User: A lone tryptophan lies among the strand residues of this site, on a DUF1285 domain-containing protein from a Deltaproteobacteria bacterium. The binder is a 73-residue minibinder.

Target: MDPALLQRLREESGLRLDRAGNFWHRGTPVTHARTVAVLHQGIHRAPDGRWATRIGREWAYLEVEDAALFVRRIDGRRAQLASGGWAEIESLALGADDALYARIGGERARLTRAAQLSLSDKLREDSPGNFSVELDGSGFSVGRDPGPDPVKT

Starting binder: MSSLEELERRFERLVREAKSEEALGKAYLFRLIAGGSDEIFSDDDGDDDRREEILDALEWLYDQIKRAIRRNR

This is the structural model for those sequences.
């Protein structure tokens, strides 16, 4: 295959990942659970820092609307990602739409509604708009989510 | 041989009928997943759960291509 054509197919995959963690391909929803699982399992940063999904040696860029990573479950200080792996929660933040976000391996992950509800007993509003949570004996101050890209200080 | 090779053969016959951008777009997604999976299916000690997931995804995509072809007749 022509290398230039291959690069165009990777860049113009037609794949989009929306705020809720649903995939869309060329404007139609990808609703098949196993296909969605395969695509989530492959999510990674391409060498140029953009988000992509990889299956073996093949990969394609993703258009990511909000977060590329999603937390499905929380157990203590650990989060299960949509990819199926478990990782430690580094920090928590609240977004403008009341969704929670976690930092995992330095990357921003959005909590699914189910994961966020699982924290409801542990989430405290210390003052208006200021939340905290205790996970496995560790206290987390819930910051403000800066959106898809980190804000420089 | 593997179930992946059988499904790819069915795919190659089906894709000859794909003329619309919708059908061809689904065909490219099929090739991404199938082409990336060759090594997973070529090894006897591979992960059977991973193989099943990929085959299920490819079967679904095959059906989506068929539906797109029919919608554009």
């Amino acid at each position: 295959m022509d290398p230039a054509l291959l690069q165009r197919l990777r860049e113009e995959s037609g794949l989009r990942l929306d705020r809720a963690g649903n995939f869309w391909h060329r404007g139609t929803p990808v609703t098949h659970a196993r296909t969605v699982a395969v695509l989530h399992q492959g999510i990674h940063r391409a060498p140029d820092g953009r988000w992509a999904t990889r299956i073996g040696r093949e990969w394609a860029y993703l258009e990511v609307e909000d977060a590329a990573l999603f937390v499905r479950r929380i157990d203590g200080r650990r989060a299960q990602l949509a990819s199926g792996g478990w990782a430690e929660i580094e920090s928590l933040a609240l977004g403008a739409d009341d969704a929670l976000y976690a930092r995992i391996g330095g990357e921003r992950a959005r909590l699914t509604r189910a994961a966020q509800l699982s924290l409801s007993d542990k989430l405290r509003e210390d003052s208006p708009g200021n939340f905290s949570v205790e996970l496995d004996g560790s206290g987390f101050s819930v910051g403000r989510d800066p959106g898809p890209d980190p804000v420089k200080t | 041989m593997s179930s992946l090779e059988e499904l790819e053969r069915r795919f190659e016959r089906l894709v000859r009928e794909a003329k619309s951008e919708e059908a061809l777009g689904k065909a490219y997604l099929f090739r991404l997943i199938a082409g990336g999976s060759d090594e997973i299916f070529s090894d006897d000690d591979g992960d059977d759960d991973r193989r099943e997931e990929i085959l299920d995804a490819l079967e679904w995509l095959y059906d989506q291509i068929k539906r797109a072809i029919r919608r554009n007749r």

How should I read the comparisons?

Expert: All structures and binding outcomes here are computed, not measured. Each design adds mutations to the reference, the best binder so far.

User: What happens with phenylalanine in place of Tyr28 and aspartate in place of Glu53?

Expert: This design is predicted to bind better and becomes the reference. In binder helix 2, Tyr28 has no stable contact, whereas phenylalanine packs against target Leu6, Leu9, Arg10 and Ala60, a largely nonpolar patch. In helix 3, Asp53 trades a hydrogen bond to target Gln41 for a salt bridge with Arg34. Either mutation could be responsible.

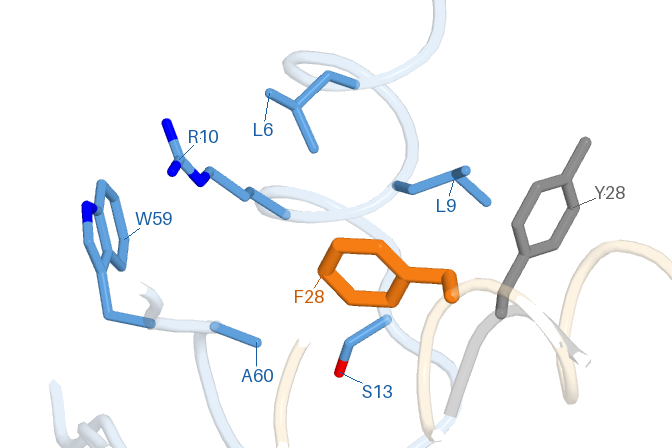
Phenylalanine in place of Tyr28 near target Leu6, Leu9 and Arg10, with the old side chain gray, the new orange and the target blue. Each close-up shows one of several predicted models, with close polar atoms joined by dashes; a bond that most other predictions lack is treated as absent in the text.

User: And methionine in place of Phe28, with threonine in place of Ile54?

Expert: The modelled interface deteriorates sharply, leaving no reliable pose. Flexible methionine may fill the leucine patch less well, and polar threonine in helix 3 may be a poor substitute against target Val38.

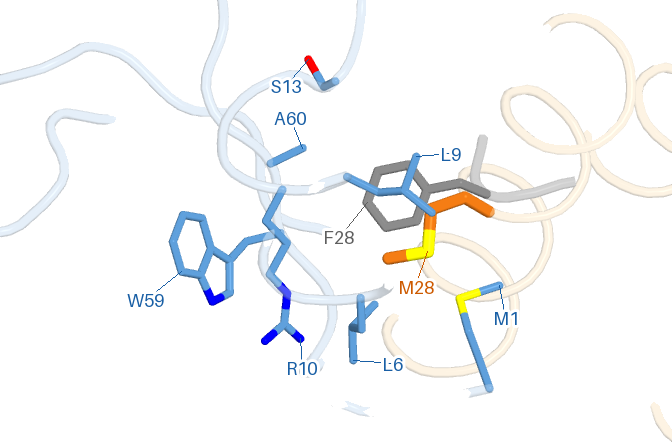
Methionine in place of Phe28, near target Leu6, Leu9 and Trp59.

User: Alanine in place of Lys26, and leucine in place of Ile33?

Expert: Predicted binding is far worse, and the binder cannot be placed with confidence. In the reference's helix 2, Lys26 only grazes target His25, while Ile33 packs against Leu39. Those contacts hardly explain so large a drop.

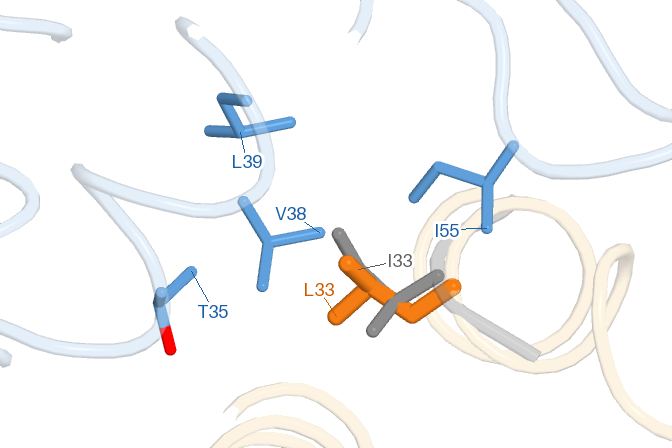
Leucine in place of Ile33, beside target Val38 and Leu39.

User: What about tyrosine in place of Trp60?

Expert: The binder is much less likely to bind, by the model, which finds no convincing pose. Tryptophan in helix 3 covers target Val30, His32 and Thr35, and a smaller ring may cover too little in this setting.

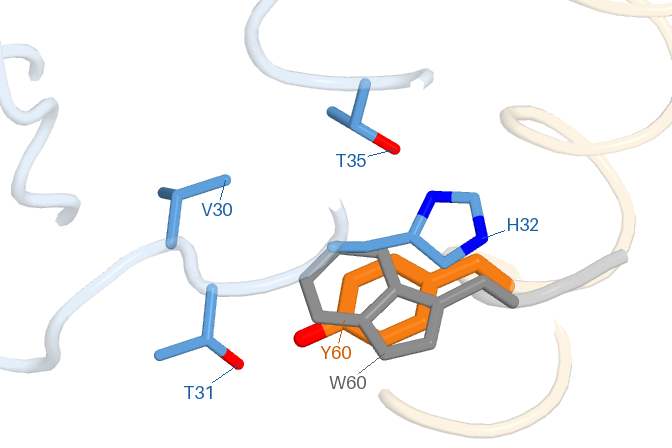
Tyrosine in place of Trp60, beside target Val30, His32 and Thr35.

User: Serine in place of Ala57?

Expert: It is predicted to be harmless, with no clear gain, so the reference stays. This helix 3 position still packs against target Thr35 and adds a hydrogen bond, which may only repay the cost of taking a hydroxyl from water.

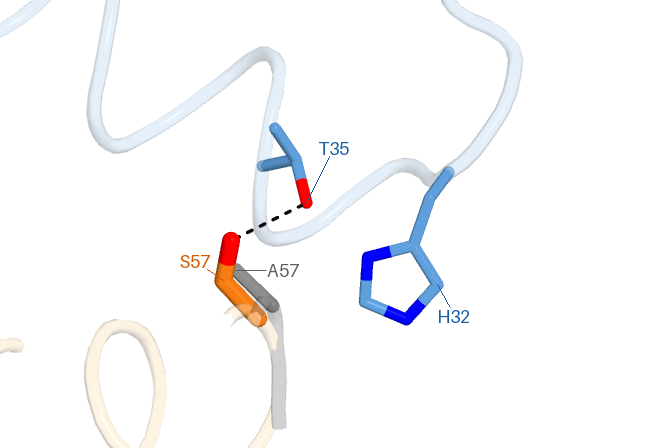
Serine in place of Ala57, near target His32 and Thr35.

User: Tyrosine in place of Leu29, plus lysine in place of Glu39?

Expert: The pair is predicted to be very harmful, and no dependable pose emerges. In helix 2, Leu29 packs against target Leu15 and His25, and Glu39 hydrogen-bonds to the backbone of target Arg57. Tyrosine may be too bulky, or lysine repelled by that arginine.

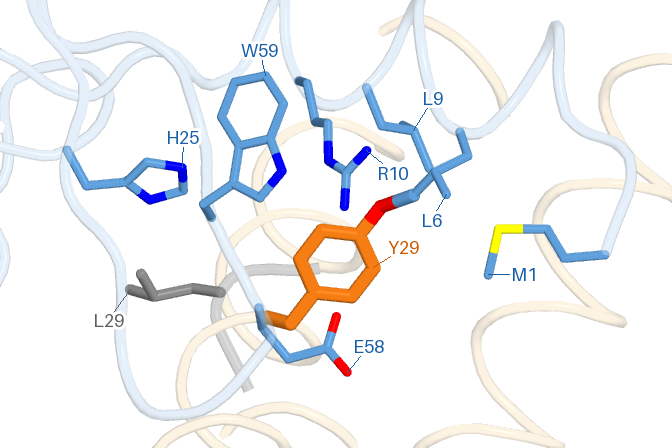
Tyrosine in place of Leu29, near target Leu9, His25 and Trp59.

User: How about leucine in place of both Lys26 and Gly36, glutamate in place of Asp38, and isoleucine in place of Ala57?

Expert: This design is predicted to bind far more weakly, with its placement uncertain. Gly36 in helix 2 brushes target Arg57 and Glu58, Lys26 brushes His25, and Asp38 has no lasting contact. Isoleucine might crowd target Thr35 where alanine fits, but no single mutation can be blamed.

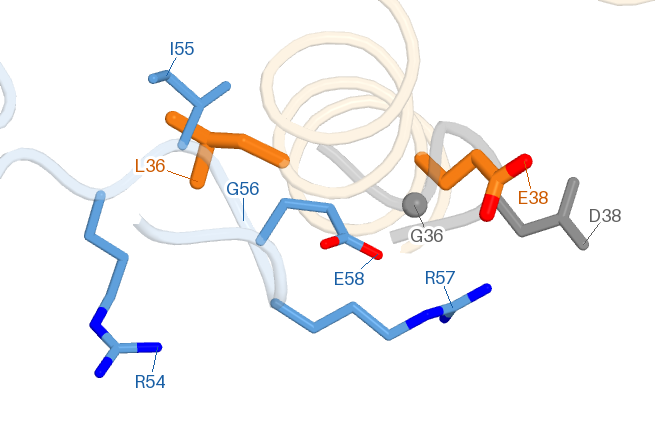
Leucine in place of Gly36 and glutamate in place of Asp38, near target Gly56, Arg57 and Glu58.

User: And serine in place of both Gly46 and Ala57, leucine in place of Ile54, and tyrosine in place of Trp60?

Expert: The modelled interface improves greatly, making this the reference. Loop position 46 stays out of steady contact, and Leu54 keeps the packing against target Val38. Ser57 hydrogen-bonds to both side chain and backbone of target Thr35, while Tyr60 packs only against His32. Binder Glu52 gains a salt bridge with target Arg34, though Phe28 loses some packing. Neither Ser57 nor Tyr60 helps alone, so the benefit apparently depends on the combination or the other mutations.

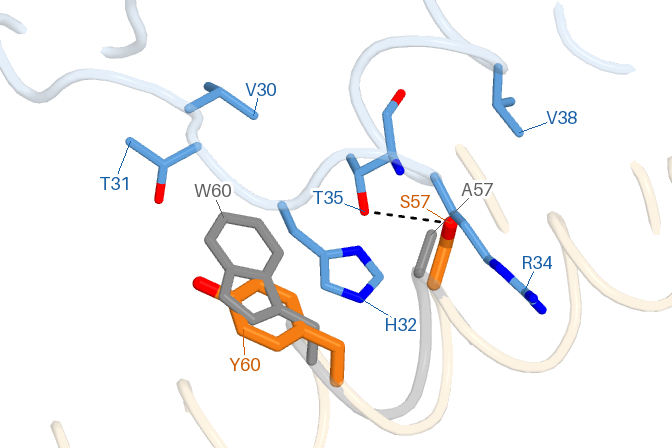
Tyrosine in place of Trp60 and serine in place of Ala57, near target His32 and Thr35.

User: What does arginine in place of Gly36 do?

Expert: It is predicted to bind more tightly and is carried forward. Glycine only skims target Ile55 and Gly56, whereas arginine packs against Val38 and Ile55, so its long hydrocarbon stem probably matters. Elsewhere, binder Lys26 gains a hydrogen bond to target His25, and binder Glu21 loses its salt bridge with Arg26.

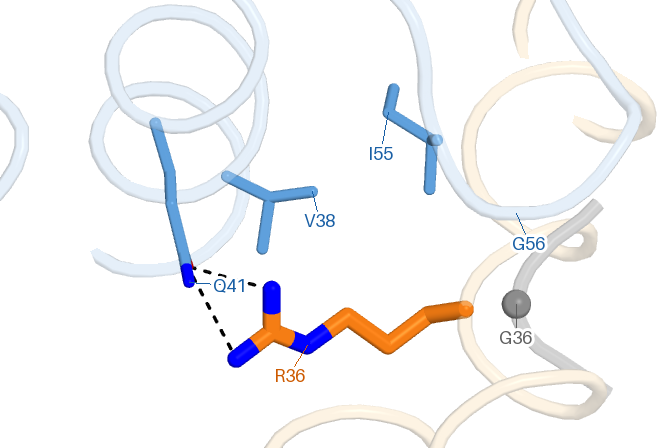
Arginine in place of Gly36, beside target Val38 and Ile55.

User: Phenylalanine in place of Leu24, with lysine in place of Glu39?

Expert: Binding is predicted to be much worse, without a trustworthy pose. Leu24 in helix 2 packs against target Leu5, where a ring may not fit. Glu39 hydrogen-bonds to the backbone of target Gly56. Lysine here is common to two weak designs, which makes it suspect without isolating it.

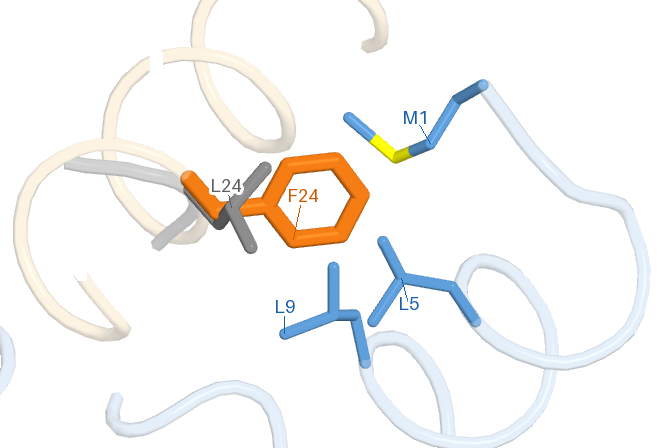
Phenylalanine in place of Leu24, near target Met1, Leu5 and Leu9.

User: Glutamate in place of Arg36, and glutamine in place of Glu39?

Expert: The model rates this design far less likely to bind. Glu36 still reaches target Ile55 but loses Val38, and Gln39 gives up the contacts with Gly56. Binder Asp38 also loses its hydrogen bond to the backbone of target Arg57, suggesting a looser hold on that loop.

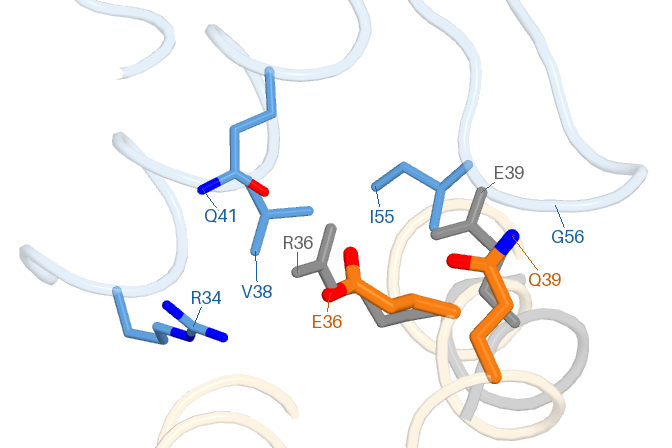
Glutamate in place of Arg36 and glutamine in place of Glu39, near target Val38, Ile55 and Gly56.

User: Threonine in place of Tyr60?

Expert: That mutation is predicted to be harmful. Tyrosine rests against target His32, while threonine, presumably too short, makes no persistent contact. Binder Asp53 picks up a hydrogen bond to His32, but binder Leu24 and Leu29 lose packing against target Leu5 and Leu15.

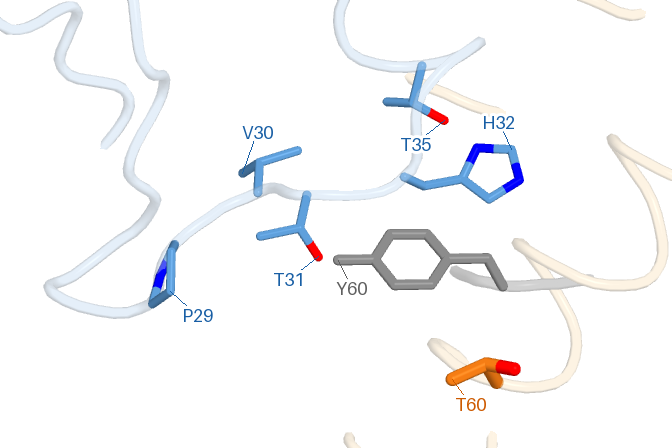
Threonine in place of Tyr60, near target His32 and Thr35.

User: Valine in place of Glu21?

Expert: The modelled interface deteriorates badly, and the binder docks differently. Glu21 in helix 2 forms a salt bridge with target Arg8, whereas valine ends up against Ile55. The charge may help orient the binder.

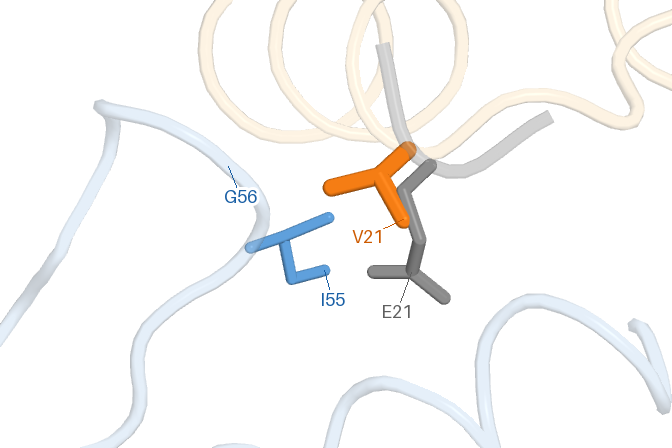
Valine in place of Glu21, with target Ile55 and Gly56.

User: Lysine in place of Ile33, with glycine in place of Ser57?

Expert: Much weaker binding is predicted, and the pose is unresolved. Ile33 sits against target Thr35, Val38 and Leu39, where burying a charge would probably be costly. Glycine also removes the hydroxyl that bonds to Thr35 and may loosen helix 3.

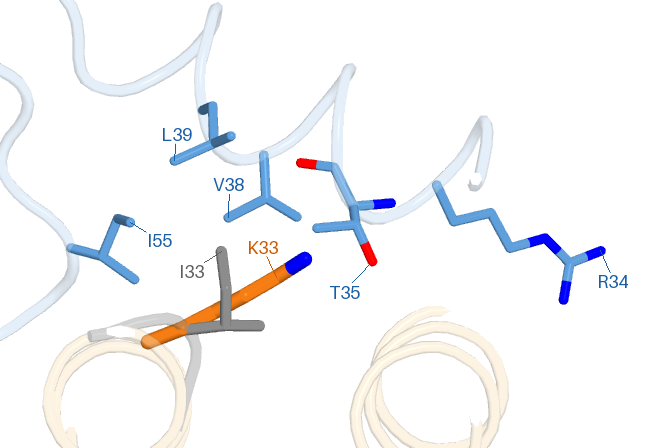
Lysine in place of Ile33, near target Thr35, Val38 and Leu39.

User: Glycine in place of both Glu22 and Glu39?

Expert: The design is predicted to bind far worse, with no credible placement. Glu22 has only a glancing contact with target Arg26, but Glu39 holds Gly56. Losing that grip, or destabilizing helix 2 with two glycines, could explain it.

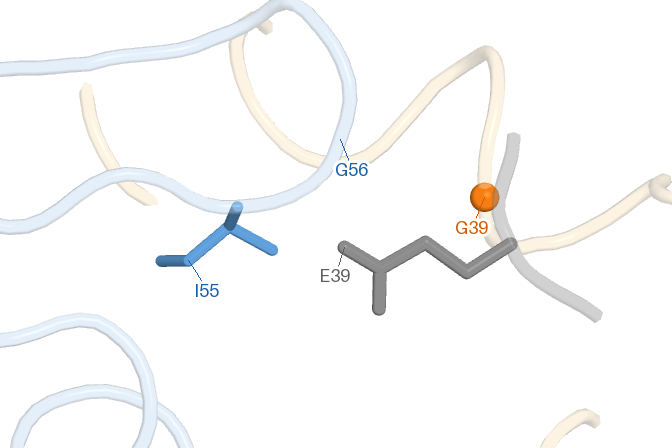
Glycine in place of Glu39, near target Ile55 and Gly56.

User: And phenylalanine in place of Ile33, with serine in place of Gly35?

Expert: The modelled interface improves, and both mutations are kept. Phe33 retains target Thr35, Val38 and Leu39 and also reaches Ile55. In the same helix, Gly35 only brushes the target, whereas serine hydrogen-bonds to the backbone of target Ile55 and Arg57. The two contributions cannot be separated.

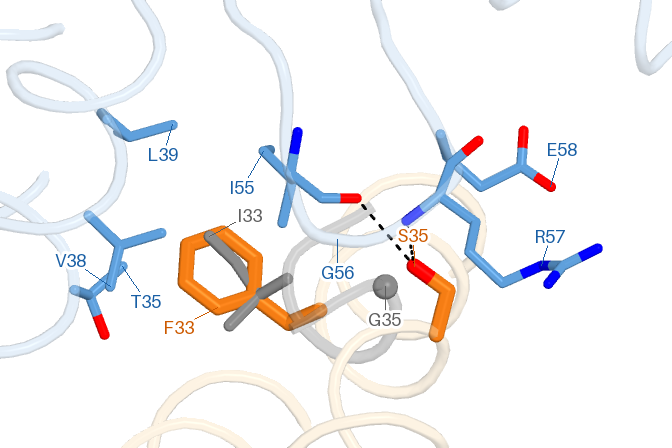
Phenylalanine in place of Ile33 and serine in place of Gly35, near target Val38, Leu39, Ile55 and Arg57.

User: Which design is best overall?

Expert: That last one, which has a confidently modelled interface and is predicted to bind far better than the start.

Final binder: MSSLEELERRFERLVREAKSEEALGKAFLFRLFASRSDEIFSDDDSDDDRREDLLDSLEYLYDQIKRAIRRNR

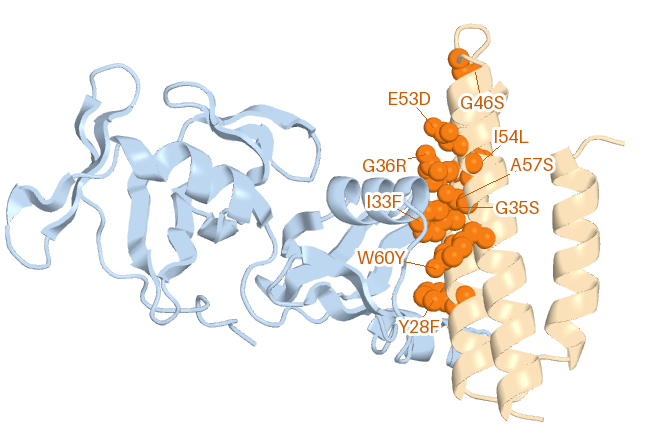
The final complex, with the target pale blue, the binder pale orange and side chains that differ from the start as orange spheres.

User: So what does this target want from a binder?

Expert: The predictions favor a nonpolar face on binder helix 2. Leu24 and Phe28 cover the target helix bearing Leu5, Leu6 and Leu9, and Leu29 meets target Leu15 and His25. Binder Leu32, Phe33 and the stem of Arg36 gather around target Ile55, the last two also against Val38.

Polar groups suit the edges: binder Glu21 pairs with target Arg8 and Arg26, Asp53 with Arg34, and Ser35 with the target backbone. Helix 3 does best with small Ser57 against target Thr35 and an aromatic ring at 60 against His32, the preferred ring depending on the surrounding mutations.

The predictions argue against valine at binder position 21, threonine at 60 and, less certainly, a charge at 33. Glu39 also seems worth keeping: every design replacing it is predicted to bind far worse, although each carries a second mutation and Glu39 is not among the final design's contacts.